# Designing a minibinder against a Desemzia 4VR-domain protein

The starting design is a 67-residue minibinder that lays two helices against a predicted hydrocarbon-binding protein from Desemzia, which contains a 4VR domain.

Target sequence: MKSLKKKLKPEEFNSALIDTPVNLFGHELIRTELLTNLLGKDAEAILYWAGKELARNHPLTSYEEVVQFFEQASFGTLDRTKEKRSSSTYSLYGKLIDLRLSQKEPVFSLEAGFLAEQMQQINGVYAEAYAEVIKNKTVLITLKWDNKDLVEMNQNN

Starting design: SRSGFSKANLERARRSLKDDRSEIKERLRRASGKDSPDFREFLRKRLRHTERALDVFDRMYRREYGR

Predicted starting complex, target first:
Amino acid sequence: MKSLKKKLKPEEFNSALIDTPVNLFGHELIRTELLTNLLGKDAEAILYWAGKELARNHPLTSYEEVVQFFEQASFGTLDRTKEKRSSSTYSLYGKLIDLRLSQKEPVFSLEAGFLAEQMQQINGVYAEAYAEVIKNKTVLITLKWDNKDLVEMNQNN
Amino acid sequence: SRSGFSKANLERARRSLKDDRSEIKERLRRASGKDSPDFREFLRKRLRHTERALDVFDRMYRREYGR
């Protein structure tokens, strides 16, 4: 028998929080200014891994749920703009993204790591990603995989 | 004085990063064929960044716990 103890489902938890506004300034103070100062030159590398860890703790089941999570977590608006046989390109945009792009050395590897881990879980194929800023205006995340690289973590359990 | 860093949290982060590093190395070893040169270079870059992150946590662990 399934336990009757109540634990919010991921979608119920997110729904309860989605109508609770926060100031963009406070959000960006923590996400950008504070984190960047604490991590320094290592921010890009560490935040990619932190993004993967965040995804492991917030598993999603579809790309549509990933887009919704990006909105709910204030990661930005995510749009898949190009698909190739072994790669996909995503555009990341929105007011928070524009604000962050106006700052020195903006870092988007947290979002890239989250996306890589979620799409790997959803598709069952090992994947990695990179974020890059194009012409100081556009944030692109490139996801790459090889369809022969099935995720082996399920087999080791 | 006491560090604010949890030993268990540092060990968990190091373990997670070591696992990530190992997976990248294995996939790099297996990445061959026509699509492999571009994907292998992509993975080499990821490996360097993963090793850099792991080095940060290794240095932090050694500084706090001397082991």

On the binder's first helix, A13, S16 and L17 gather around target W49, D20 pairs with target R56, and E23 and R27 reach target Y126. On the second, F39, F42, L43 and R46 cover the target's E128–Y130 strand and neighboring residues, while H49, R52, A53, V56 and F57 follow the target helix from D42 to W49.

All structures here are computed rather than measured, so every binding effect is a prediction. Each round mutates the baseline, the best design so far, and mutations always refer to the binder.

## Round 1: L43→T/R52→D

Against the baseline, this variant loses on predicted affinity. T43 keeps leucine's contact with target Y126 but no longer reaches E128. R52 had a salt bridge to target D42, a hydrogen bond to the K41 backbone and packing on A45, and aspartate holds none of them. An acid probably suits this acidic neighborhood poorly, though either mutation could be responsible.

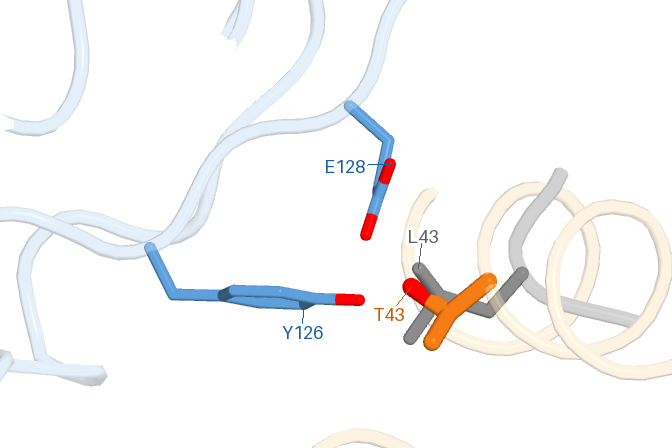
L43→T beside target Y126 and E128, with the old side chain gray, the new one orange and target residues blue. Dashes in these pictures mark polar contacts in a single prediction; the text counts only contacts that most of the models share.

## Round 2: R46→S/A53→D

Predicted binding shows a large loss relative to the baseline. The variant has no reliable pose, so only the old contacts offer clues. R46 lay across target Y48, E128 and Y130, a span too long for serine. A53 sat against target A45 and I46, where burying a charge is likely to be costly.

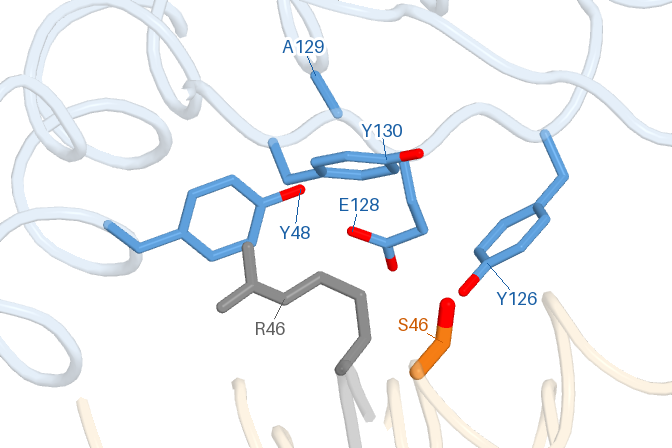
R46→S with target Y48, Y126, E128, A129 and Y130.

## Round 3: A13→W/R52→E

These mutations make a poorer predicted binder than the baseline. Tryptophan at 13 packs on target W49, as alanine did, and finds no new partner. E52 gives up arginine's bonds to target K41 and D42 and only grazes A45, again suggesting that an acid is unwelcome here.

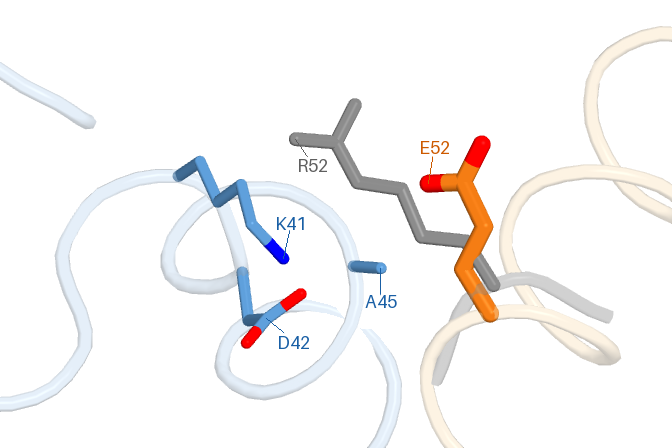
R52→E with target K41, D42 and A45.

## Round 4: R27→M/D35→N

The predicted effect on binding is favorable. M27 gives up arginine's salt bridge to target D149, keeps Y126 and adds packing on W145 and D146. A flexible nonpolar side chain plausibly suits these aromatic neighbors. Loop position 35 makes no lasting target contact before or after, though its contribution cannot be excluded.

Elsewhere, binder D20 gains target K52 and Y126, while binder S16 lets go of target W49 and E53. Both mutations enter the baseline.

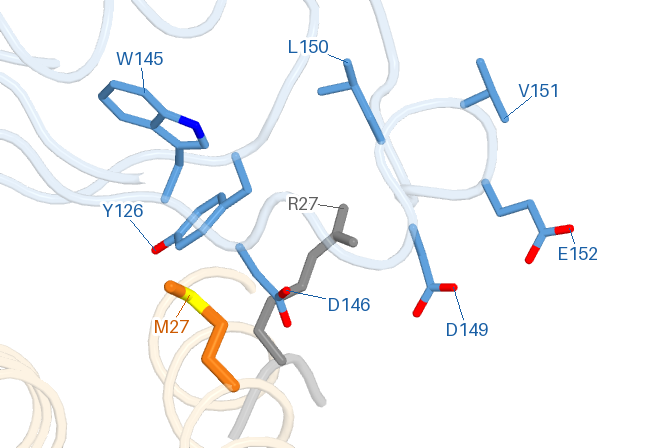
R27→M with target Y126, W145, D146 and D149–E152.

## Round 5: A13→G/F39→Y/R46→Q/A53→D

This variant loses heavily on predicted affinity against the new baseline, and its placement is uncertain. The original residues touched target W49 (from A13), K144 (F39), Y48, E128 and A129 (R46), and A45 (A53). Glycine can destabilize a helix, and A53→D recurs from round 2, but neither is tested alone.

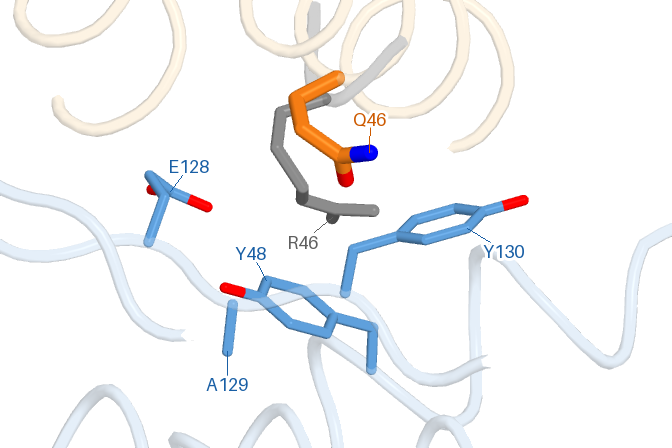
R46→Q, laid onto the earlier design's pose, with target Y48 and E128–Y130.

## Round 6: R12→A/A13→M

The model puts binding far below the baseline. A12 loses arginine's salt bridge to target E53, and M13 merely keeps alanine's partner, target W49. Binder S16 regains its earlier contacts as D20 loses target K52 and Y126. The missing charge pair or extra bulk beside the tryptophan could explain the drop.

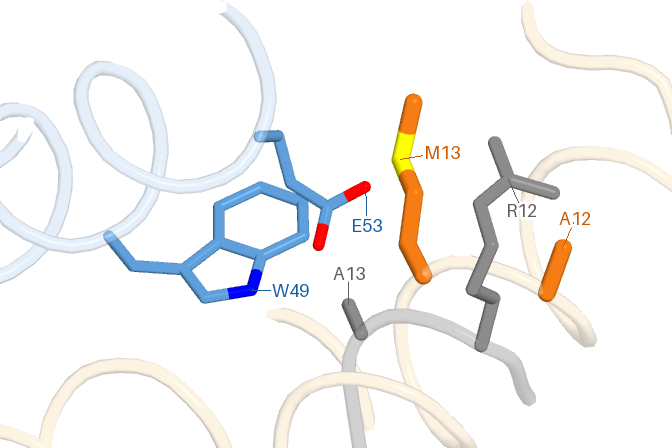
R12→A/A13→M with target W49 and E53.

## Round 7: D20→E/R52→K

Relative to the baseline, this pair makes a much poorer predicted binder. E20 forms salt bridges with target K52 and R56, but loses aspartate's hydrogen bond and packing with Y126 and lies near target E117 as well as E128. The longer acid may meet repulsion along with attraction. Binder K52 only brushes target A45, where arginine packed.

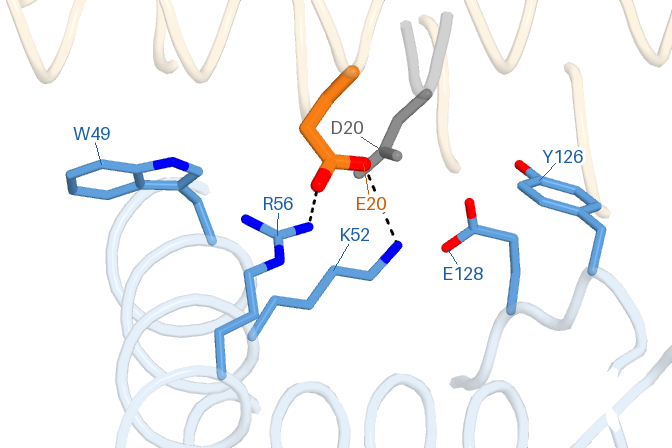
D20→E with target W49, K52, R56, Y126 and E128.

## Round 8: S16→Q/L17→A

The computed effect on binding is unfavorable. Q16 keeps serine's hydrogen bond to target R56 and adds packing there, while A17 still touches target W49. No partner disappears, so the contacts do not explain the loss, although alanine offers the ring less nonpolar surface than leucine.

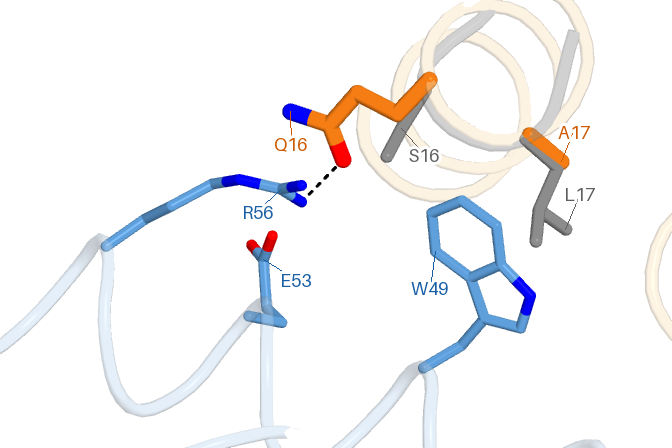
S16→Q/L17→A with target W49, E53 and R56.

## Round 9: A13→F/I24→K/F42→Q/V56→I

The variant falls far behind the baseline on predicted affinity, and its pose shifts. F42 covered target E128, A129, Y130, T142 and K144; glutamine retains only Y130 packing and a hydrogen bond to the A129 backbone. Losing that nonpolar cover is one likely cost. K24 trades packing on target E128 for a salt bridge, but approaches the like charge of target K52. F13 and I56 keep their predecessors' partners.

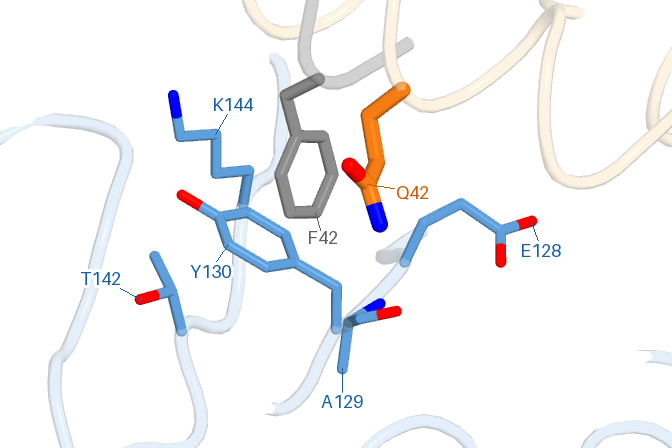
F42→Q with target E128–Y130, T142 and K144.

## Round 10: L17→E/D20→L

Modelled binding drops steeply from the baseline, and no dependable pose emerges. The mutations invert the local chemistry: an acid replaces the leucine on target W49, and a leucine replaces the acid bonded to target K52 and Y126. Either mismatch could be damaging.

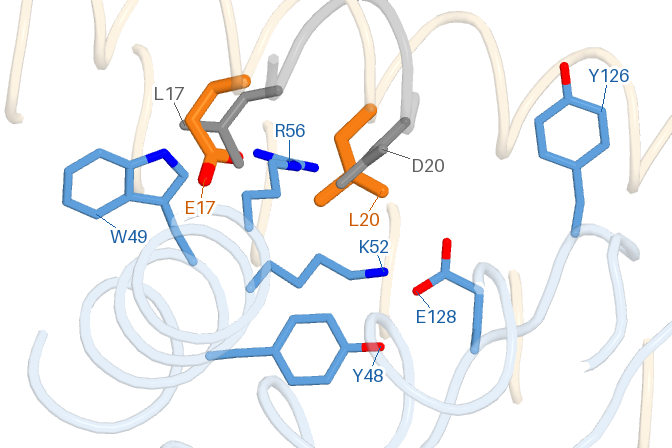
L17→E/D20→L with target Y48, W49, K52, R56, Y126 and E128.

## Round 11: R12→N/F42→N/A53→R/V56→E

This set makes a far weaker predicted binder than the baseline, with no trustworthy position on the target. It removes the charge that paired with target E53 and makes three nonpolar contact residues polar or charged. F42 covered the target strand, A53 touched target A45, and V56 packed on target D42 and I46. Their separate effects are unknown.

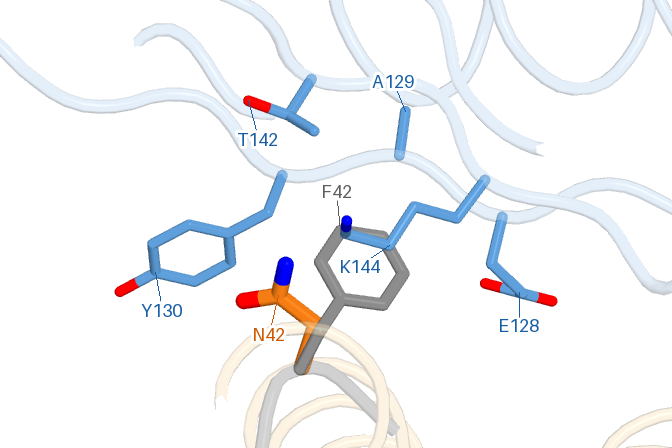
F42→N, overlaid on the earlier design's pose, with target E128–Y130, T142 and K144.

## Round 12: A13→V/H49→N

The predicted effect on binding is unfavorable. V13 stays on target W49, while position 49 trades target E44 for A45. These modest changes give no clear explanation, though valine and asparagine both favor helices less than alanine does. Every replacement of A13 so far belongs to a losing variant, always alongside other mutations.

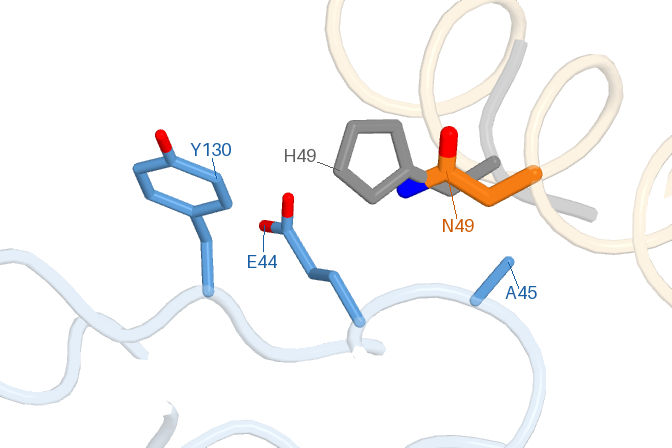
H49→N with target E44, A45 and Y130.

## Round 13: S36→N/F39→Y/F42→L/R46→Q

Against the baseline, this variant wins on predicted affinity. Y39 extends phenylalanine's packing from target K144 to W145 and D146, and adds a hydrogen bond to D149, plausibly through its hydroxyl. L42 keeps all of phenylalanine's partners except target T142, preserving nonpolar cover. Q46 loses the salt bridge to target E128 but still packs on Y48 and E128 and bonds to the A129 backbone. Loop residue N36 now lightly touches target S86 and W145.

Binder S16 regains target W49 and E53 as D20 leaves K52 and Y126, but that exchange also occurs in losing variants. All four mutations are carried forward, with the credit undivided. Since F39→Y and R46→Q were both in round 5, suspicion there falls on A13→G and A53→D.

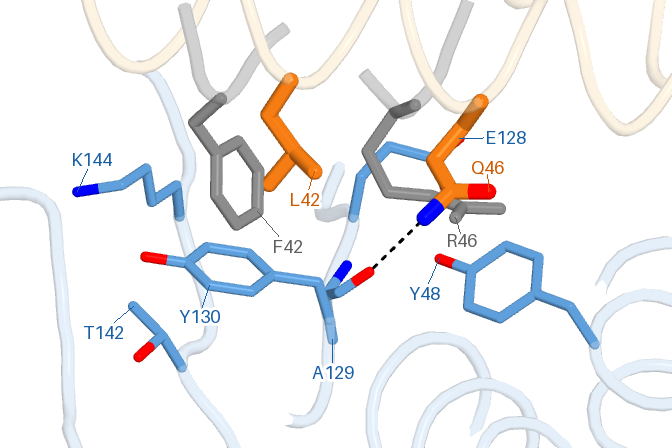
F42→L/R46→Q with target Y48, E128–Y130, T142 and K144.

## Round 14: I24→L/D38→E/Q46→K/R52→Q

Predicted binding is roughly at parity with the baseline. L24 settles onto target E128, and E38 turns packing on target K144 into a salt bridge. K46 reproduces glutamine's contacts, suggesting that reach matters more than charge there. Q52 replaces the salt bridge to target D42 with hydrogen bonds to D42 and the K41 backbone, and still packs on A45. Gains and losses may cancel, and the baseline stays unchanged.

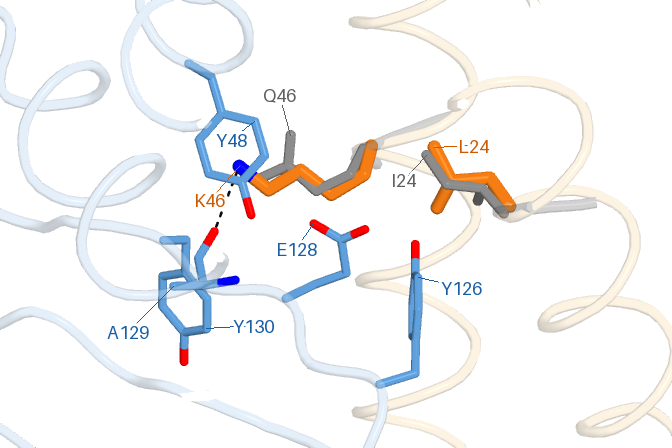
I24→L/Q46→K with target Y48, Y126 and E128–Y130.

## Round 15: I24→K/Y39→F/L43→S/R52→K

These mutations make a poorer predicted binder than the baseline. F39 keeps its packing and adds target Y126, but loses the hydrogen bond to D149. S43 only skims target Y126, where leucine packed. K24 again sits between attractive target E128 and repulsive target K52, while the binder's new K52 retains the bridge to target D42. The lost hydroxyl and the smaller residue at 43 are plausible causes.

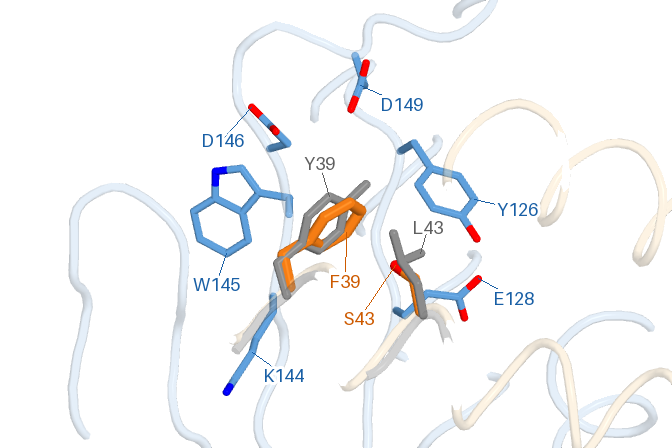
Y39→F/L43→S with target Y126, E128, K144–D146 and D149.

## Round 16: D20→S/E23→Q/R52→F/A53→K

The predicted effect on binding is strongly unfavorable, and the pose is unresolved. The mutations remove the charges that paired with target R56 and D42, and neutralize the residue resting on target Y126. They also put a long, charged side chain where alanine fitted against target A45 and I46, which probably leaves too little room.

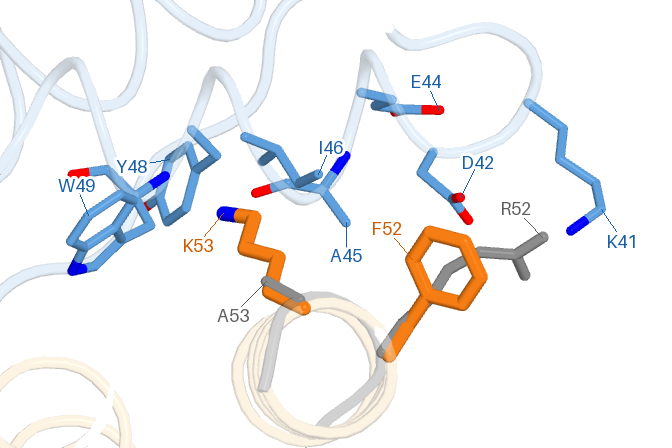
R52→F/A53→K, superimposed on the earlier design's pose, with target K41, D42, E44–I46, Y48 and W49.

## The resulting design

The best design is the round 13 variant, R27→M/D35→N/S36→N/F39→Y/F42→L/R46→Q. It is predicted to bind far better than the start, with a confidently modelled interface.

Final sequence: SRSGFSKANLERARRSLKDDRSEIKEMLRRASGKNNPDYRELLRKQLRHTERALDVFDRMYRREYGR

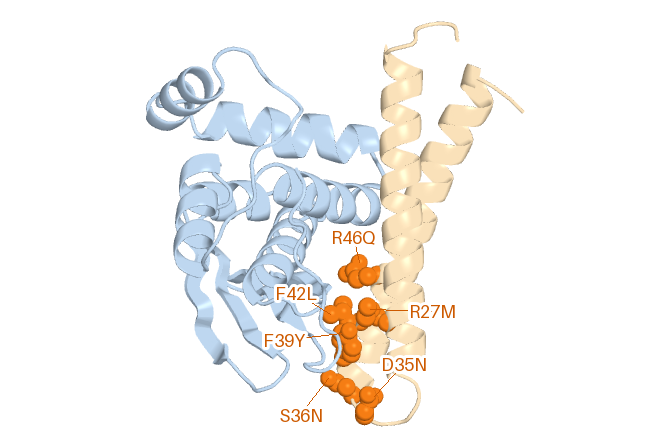
The final complex, with the target pale blue, the binder pale orange and side chains that differ from the start as orange spheres.

## What the predictions favor

Because mutations always came in groups, these preferences are inferences. Along the target helix, the predictions favor alanine at binder positions 13 and 53, leucine at 17 against target W49, and V56 against target I46. S16 and D20 supply short polar partners for target E53 and R56. Position 52 suits arginine, or apparently glutamine, able to bond to target D42.

Along the strand and adjoining loop, they favor methionine at 27 and leucine at 43 on target Y126, tyrosine at 39 reaching target D149, and leucine or phenylalanine at 42 over target E128–Y130. Position 46 accepts glutamine, lysine or arginine, each long enough to reach the target A129 backbone.

The clearest thing to avoid is a charged residue at 53, since every such variant lacks a reliable pose. Acids at 52, lysine at 24, polar residues at 42 or 43, and replacements of R12, A13, L17 or D20 also appear only in variants predicted to bind worse.